# Designing a minibinder against ribosome-binding factor A

This site asks a binder to cover exposed hydrophobic side chains that lie among charged residues and backbone polar groups. Burying a nonpolar surface is favorable, but any polar group stripped of water along with it needs a new partner. The target is ribosome-binding factor A from candidate division TM6 bacterium RIFCSPHIGHO2_12_FULL_32_22, and the binder is a 64-residue minibinder that meets it with two helices. All structures and binding effects described here are computed, not measured.

Target sequence: MSFSRLSDIKRNQKESLIFRVISDLYLQASLEDKNLIGLIPTRASLSSDKSKCFIMFYDPDGLEAFKKKLEILKLYKPSIRAALAKKIKSRYVPDLAFKFDEQFEKEQKIHEILDKVKKEDKF

Starting binder sequence: QISMIELTRLYQALLRRFYAEVEAEAESGNEDAEEEEAREREQLRRLFRQFMRRFERQQREQAQ

Here is the predicted structure of the unmutated complex.
């Protein structure tokens, strides 16, 4: 019970809702703009004061490919934030920041190395 | 049970195929290419909404 506070539970629920809504909006936008395709939203994280929400993305083609798509994604930010505001019934809608998920990329690289070692392992 | 990341990977594979087909249809000179593109895009839009609704139902059931 003391392991999880009510405020932490509410923060996690809001982050999860924002993540699902933004993921859906991004995927719909990519259906209309082929230059946006290829990104994998991985998580959403609210700042301490909840004024900002970081939306993390993975790009299998790497950071430089993400940077190109980020410039396009920024053009959609006002529309995405407006749509988010309608869905989350909150008086305060956070500003959005789109970021590359370096930790997720590291985890993917580690899994690839471990899989390669297992396949090369002899008996 | 499907994760959002797995759903997004599936979505991206379908999008890559869609845009590849749109380009091939335009190169082949298909007179109906624009109408076929619009129909297929709408089919994908509906499919993606169905996937998202199923995912949200899954999340709601886990949270009870």
């Amino acid at each position: 019970m003391s392991f999880s506070r009510l405020s932490d539970i509410k923060r996690n629920q809001k982050e999860s809702l924002i993540f699902r809504v933004i993921s859906d909006l991004y995927l719909q936008a990519s259906l209309e703009d082929k230059n946006l395709i290829g990104l994998i939203p991985t998580r959403a994280s609210l700042s301490s004061d909840k004024s900002k929400c970081f939306i993390m993305f993975y790009d299998p083609d790497g950071l430089e490919a993400f940077k190109k798509k980020l410039e396009i994604l920024k053009l959609y930010k006002p529309s995405i934030r407006a749509a988010l505001a309608k869905k989350i019934k909150s008086r305060y809608v956070p500003d959005l920041a789109f970021k590359f998920d370096e930790q997720f990329e590291k985890e993917q690289k580690i899994h690839e190395i471990l899989d390669k070692v297992k396949k090369e392992d002899k008996f | 049970q499907i994760s959002m990341i797995e759903l997004t990977r599936l979505y991206q594979a379908l999008l890559r195929r869609f845009y590849a087909e749109v380009e091939a249809e335009a190169e082949s000179g298909n007179e109906d290419a624009e109408e076929e593109e619009a129909r297929e895009r709408e089919q994908l839009r509906r499919l993606f909404r169905q996937f998202m609704r199923r995912f949200e139902r899954q999340q709601r059931e886990q949270a009870q």

Each mutant is compared with the parent sequence, meaning the best design up to that point. Mutations are always in the binder.

## Helix 1 and the end of the target helix

The Tyr11Leu, Leu15Val, Tyr19Trp mutant is built from the starting sequence and is predicted to be the stronger binder. On helix 1, Leu11 still meets target Leu27, while Val15 keeps target Ser30 and Leu31 but loses Ile37. Tyr19 hydrogen-bonds to the target backbone at Ser30, Leu31 and Lys34. Trp19 keeps only the Ser30 bond, but spreads across target Leu31 through Lys34 as well as Ile37. The broader ring may repay the lost hydrogen bonds, although no mutation is tested alone. All three are carried forward.

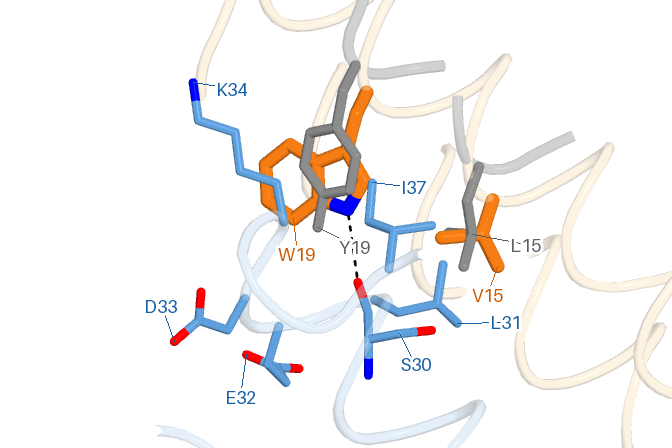
Tyr19Trp and Leu15Val beside target Ser30 to Lys34 and Ile37, with old side chains gray, new ones orange and target residues blue. Only one of the repeated predictions is pictured each time, with dashes for its possible hydrogen bonds; the text follows the consensus of the predictions, so the two can differ.

With this new parent sequence as the baseline, Trp19Asp with Arg45Tyr sharply lowers predicted affinity. No reliable bound arrangement emerges. Aspartate cannot supply the indole's broad surface and would sit near target Glu32 and Asp33. On helix 2, tyrosine cannot reproduce the salt bridge from Arg45 to target Glu32. Either change could be responsible.

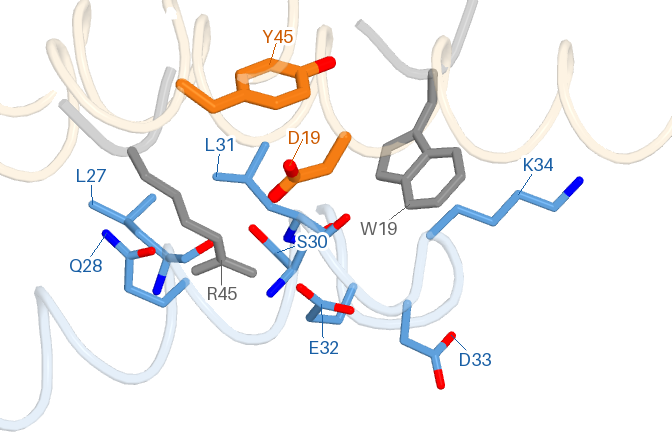
Trp19Asp and Arg45Tyr, laid onto the parent's pose, near target Gln28, Leu31, Glu32 and Asp33.

## The helix 2 arginines and target Glu32

Glu23Asp and Arg41Leu are evaluated together, and the result is modelled as a much looser binder than the parent sequence. Asp23 preserves helix 1's salt bridge to target Lys34. Leu41 still touches target Leu31, but gives up the arginine's hydrogen bond to that backbone and its salt bridge to target Glu32. Binder Phe18 and Trp19 also lose target Leu31, suggesting that Arg41 helps seat the surrounding patch.

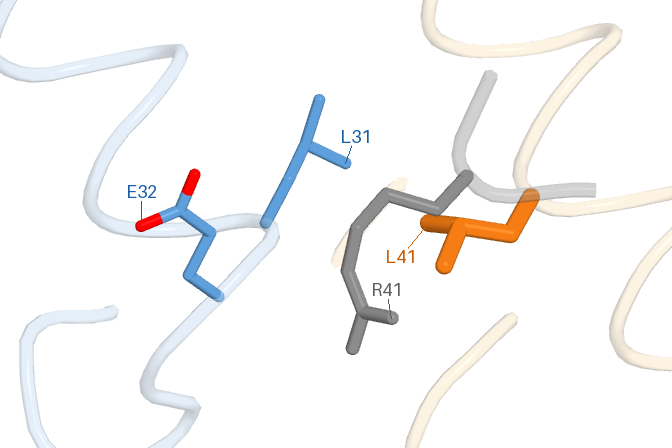
Arg41Leu beside target Leu31 and Glu32.

The Arg45Leu, Phe55Leu mutant, made from the same parent, is predicted to be the weaker binder. Arg45 hydrogen-bonds to target Gln28 and pairs with Glu32, whereas Leu45 rests against target Leu27, Gln28 and Leu31. Farther along helix 2, Leu55 does not maintain the phenylalanine's contact with target Arg20. The added packing apparently fails to cover these losses.

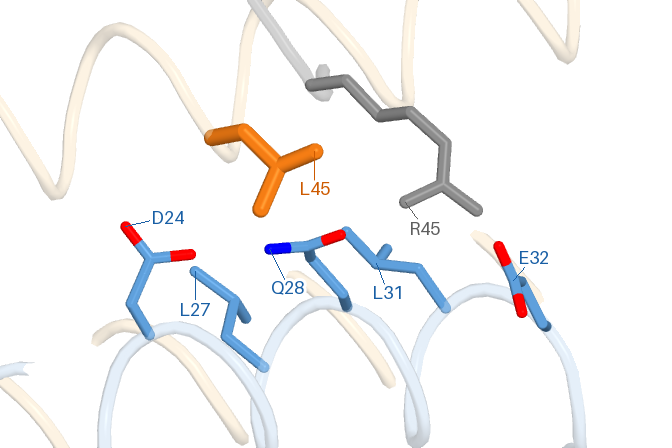
Arg45Leu among target Leu27, Gln28, Leu31 and Glu32.

## Helix 1 along the target's helix, loop and strand

Relative to the parent sequence, Met4Gln, Thr8Val and Phe55Trp greatly reduce computed affinity. Met4 lies across target Phe19, Arg20 and Ser23, while the more polar Gln4 keeps only Phe19. Position 8 moves from target Leu27 to Ile40, and position 55 from target Arg20 to Phe19. Losing the methionine's flexible, nonpolar coverage is one plausible cost among these changes.

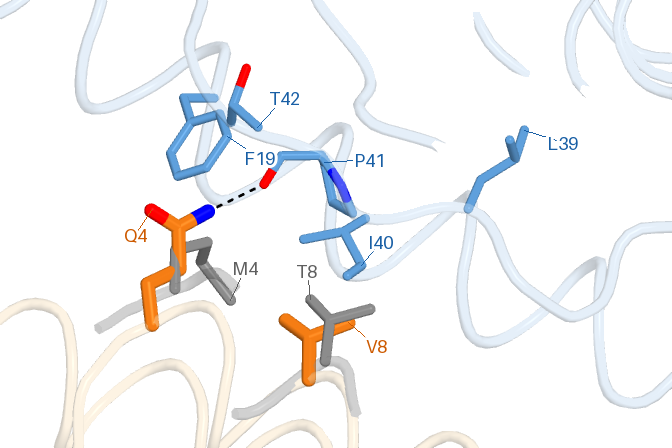
Met4Gln and Thr8Val near target Phe19 and Leu39 to Thr42, with the old binder laid onto the new pose.

Ile5Leu, Arg9His and Arg41Trp together give a binder expected to be far looser than the parent sequence. Its placement on the target is uncertain. In the parent, Ile5 sits against target Thr42 and Phe104, and Arg9 lies on target Ile40 while hydrogen-bonding to Gln108. Those contacts may be disturbed, and Trp41 lacks the charge to pair with target Glu32.

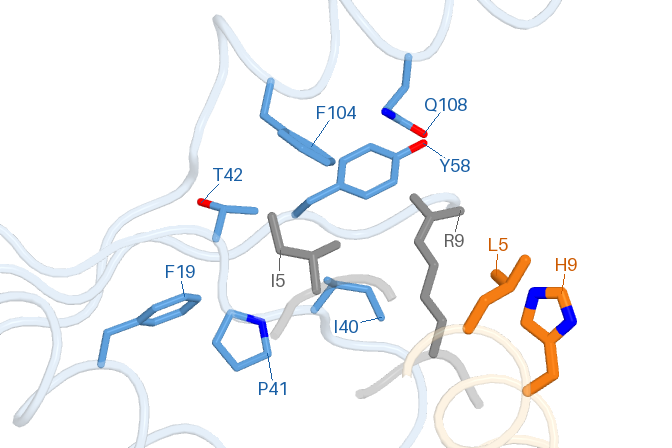
Ile5Leu and Arg9His, laid onto the parent's pose, near target Ile40, Thr42, Phe104 and Gln108.

Built from the parent sequence, the Thr8Val, Val15Tyr, Arg16Ala mutant is predicted to bind much more weakly. Without a dependable model of this complex, only the old contacts offer clues: Thr8 meets target Leu27, Val15 meets target Ser30 and Leu31, and Arg16 meets target Ile37. Tyrosine may be too bulky for the valine's space, and alanine too short to replace the arginine's packing.

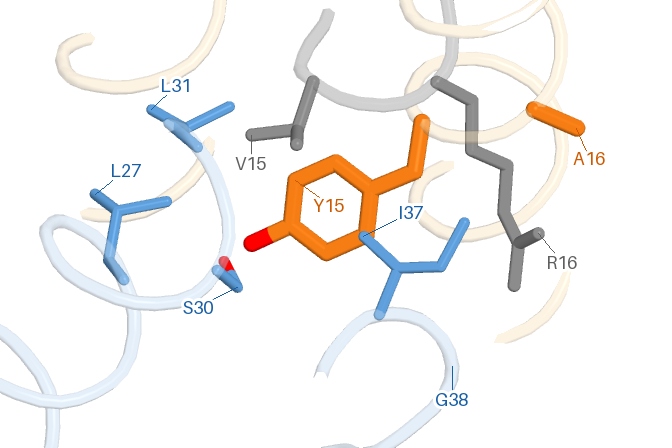
Val15Tyr and Arg16Ala beside target Ser30, Leu31 and Ile37.

With the parent sequence as the baseline, Arg9Asp and Leu11Asp steeply lower predicted affinity. The mutant finds no convincing position on the target. Both mutations put a short, charged side chain opposite a hydrophobic target residue, Ile40 and Leu27 respectively. Removing water from carboxylates there is probably costly.

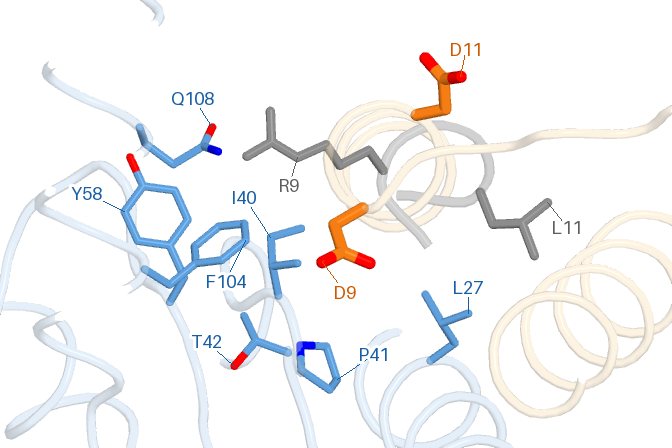
Leu11Asp and Arg9Asp, laid onto the parent's pose, near target Leu27, Ile40 and Gln108.

The next pair is Arg9Met and Phe18Val, and the resulting binder is modelled as much looser than the parent sequence. Its contacts cannot be assigned reliably. Methionine could in principle cover target Ile40, though without the arginine's bond to target Gln108. Valine has far less reach than Phe18, so it may leave target Leu31 partly uncovered. The two effects cannot be separated.

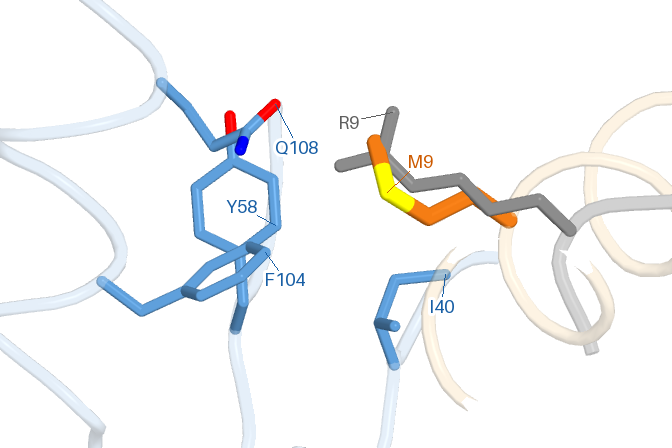
Arg9Met near target Ile40, Tyr58, Phe104 and Gln108.

The Gln12Asn, Val15Gln mutant is predicted to be far weaker than its parent. Gln12 hydrogen-bonds to target Tyr26 and the Leu39 backbone, but the shorter Asn12 only touches target Gly38. Gln15 leaves target Ser30 and Leu31 for Ile37 and the Gly38 backbone. The binder shifts, and its Met4 loses target Phe19, Arg20 and Ser23. Reach at position 12 and nonpolar character at 15 may together keep helix 1 in register.

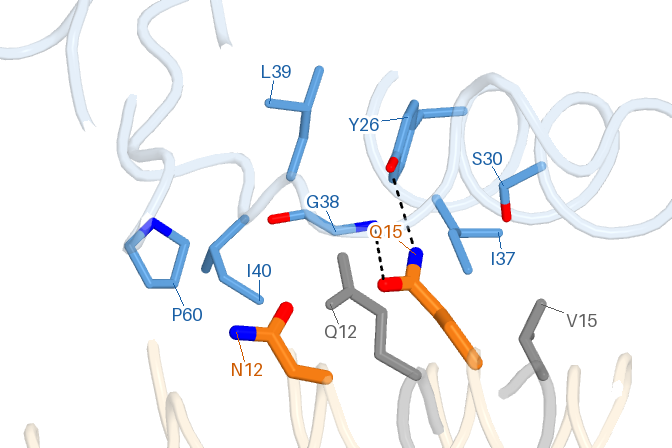
Val15Gln and Gln12Asn near target Tyr26, Ser30 and Ile37 to Ile40.

## Around target Leu31 and out to the rim

Against the parent sequence, Arg9Lys, Leu44Tyr and Glu56Ile keep predicted affinity near baseline. Lys9 retains target Ile40 without the bond to Gln108, and Tyr44 meets target Leu31 as leucine does. Ile56 rests on target Arg20, which Glu56 only grazes. Packing is largely preserved, which may explain the tolerance. These mutations are not carried forward.

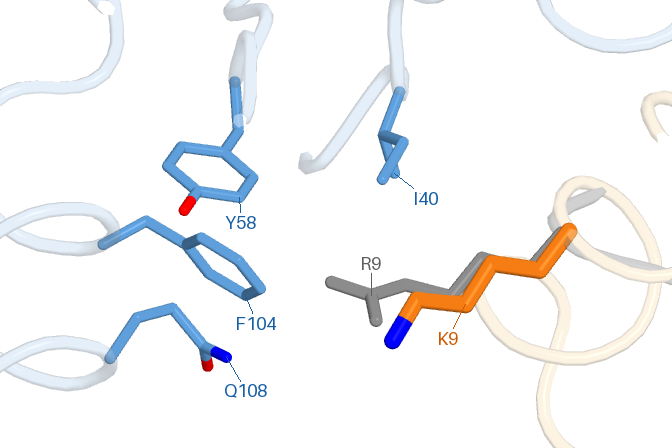
Arg9Lys near target Ile40, Tyr58, Phe104 and Gln108.

Arg41Asn is evaluated with Gln59His, and the computed result is a far looser binder than the parent sequence. No trustworthy complex is obtained. Gln59 hardly reaches target Arg20, so suspicion falls mainly on position 41, where a short, neutral asparagine cannot form the salt bridge to target Glu32.

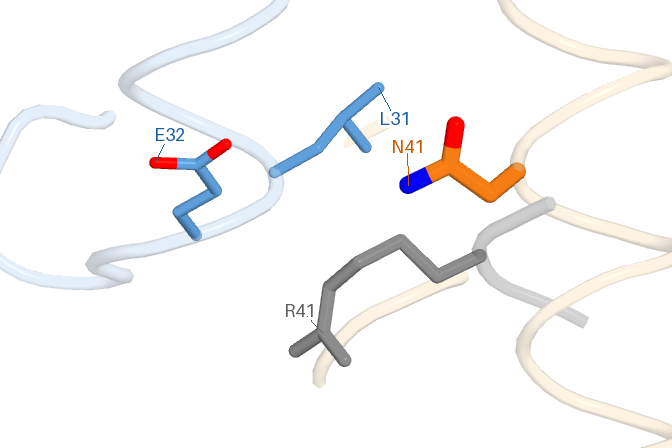
Arg41Asn beside target Leu31 and Glu32.

The Arg16Asp, Arg41Glu mutant comes from the same parent and is predicted to be much the weaker binder. Its binding geometry is unresolved. Reversing the charge at position 41 would turn attraction to target Glu32 into repulsion, and Asp16 lacks the long aliphatic stem that arginine can lay against target Ile37.

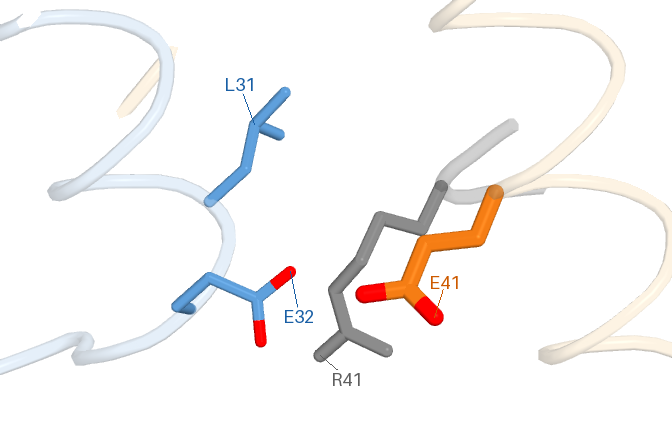
Arg41Glu, laid onto the parent's pose, beside target Leu31 and Glu32.

## The target strand and the face opposite helix 2

Compared with the parent sequence, Ile5Arg and Phe48Arg greatly lower expected affinity. The model cannot place this mutant with confidence. In the parent, Ile5 covers target Thr42 and Phe104, and Phe48 on helix 2 covers target Leu27 and Leu31. Both mutations bring charge to largely nonpolar patches, where it is probably hard to bury.

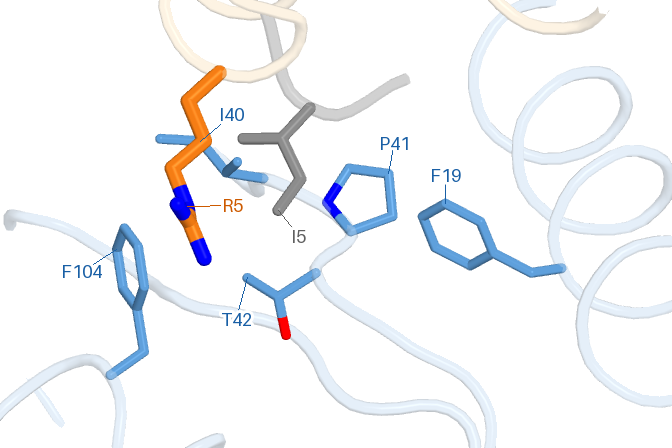
Ile5Arg near target Phe19, Ile40, Thr42 and Phe104.

Ile5Val, Thr8Asn and Arg45Asp yield a binder predicted to be much looser than the parent sequence. Val5 keeps target Thr42 and Phe104, and Asn8 trades target Leu27 for hydrogen bonds to Ser23 and the Pro41 backbone. Asp45 loses the arginine's links to target Gln28 and Glu32 and sits close to target Asp24. Those losses and the like-charge repulsion may outweigh the new hydrogen bonds.

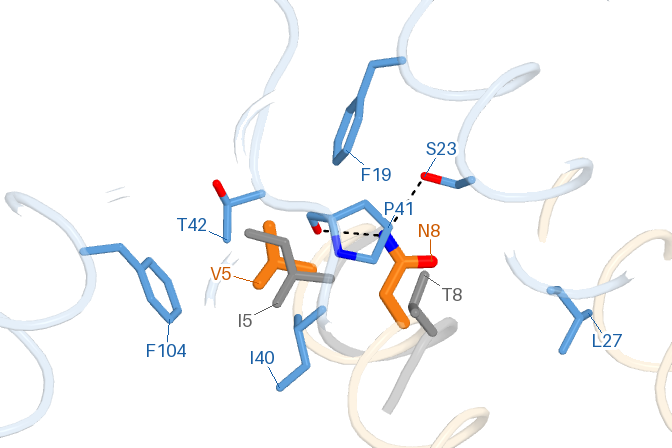
Ile5Val and Thr8Asn near target Ser23, Leu27, Pro41, Thr42 and Phe104.

The Arg9Leu, Glu56Asp mutant is built from the parent sequence and is predicted to be the stronger binder. Leu9 gives up the hydrogen bond to target Gln108 but offers target Ile40 a fully nonpolar partner. Asp56 forms a salt bridge with target Arg20, which glutamate scarcely contacts. Binder Met52 also gains target Arg20, while Arg41 loses its packing on target Leu31 but keeps its polar links. Either mutation or both may supply the gain, and both are kept.

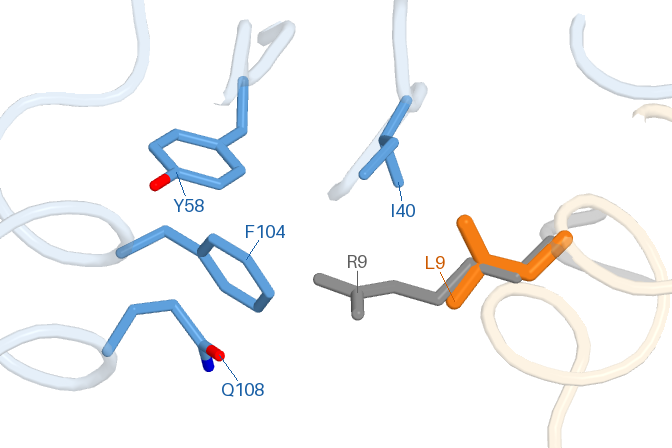
Arg9Leu near target Ile40, Tyr58, Phe104 and Gln108.

## The whole interface

The best design overall carries Arg9Leu, Tyr11Leu, Leu15Val, Tyr19Trp and Glu56Asp. It is predicted to bind more tightly than the starting sequence, and its interface is modelled with confidence.

Final binder sequence: QISMIELTLLLQALVRRFWAEVEAEAESGNEDAEEEEAREREQLRRLFRQFMRRFDRQQREQAQ

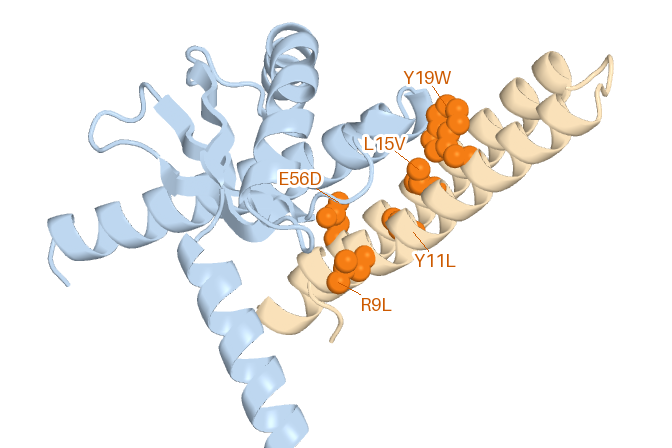
The final complex, with the target pale blue, the binder pale orange and side chains that differ from the start as orange spheres.

The predictions favor a nonpolar core over target Leu27 and Leu31, supplied by binder Leu11, Val15, Phe18, Leu44 and Phe48, with a broad aromatic at position 19 covering the end of the target helix. Near the start of helix 1, they favor hydrophobic side chains: Met4 on target Phe19, Ile5 on target Thr42 and Phe104, and Leu9 on target Ile40.

Around this core, they favor polar groups with suitable reach. Binder Gln12 bonds to the backbone of the target loop, Arg41 and Arg45 pair with target Glu32, and Asp56 pairs with target Arg20, which binder Met52 and Phe55 also cover.

Because every mutant combines mutations, these assignments remain inferences. The most consistent warning concerns Arg41, since every mutant that replaces it is predicted to bind far more weakly. The predictions also disfavor replacing Arg45, putting charge in the core, placing acids near target Asp24 or Glu32, and introducing bulky aromatic or polar side chains at binder position 15.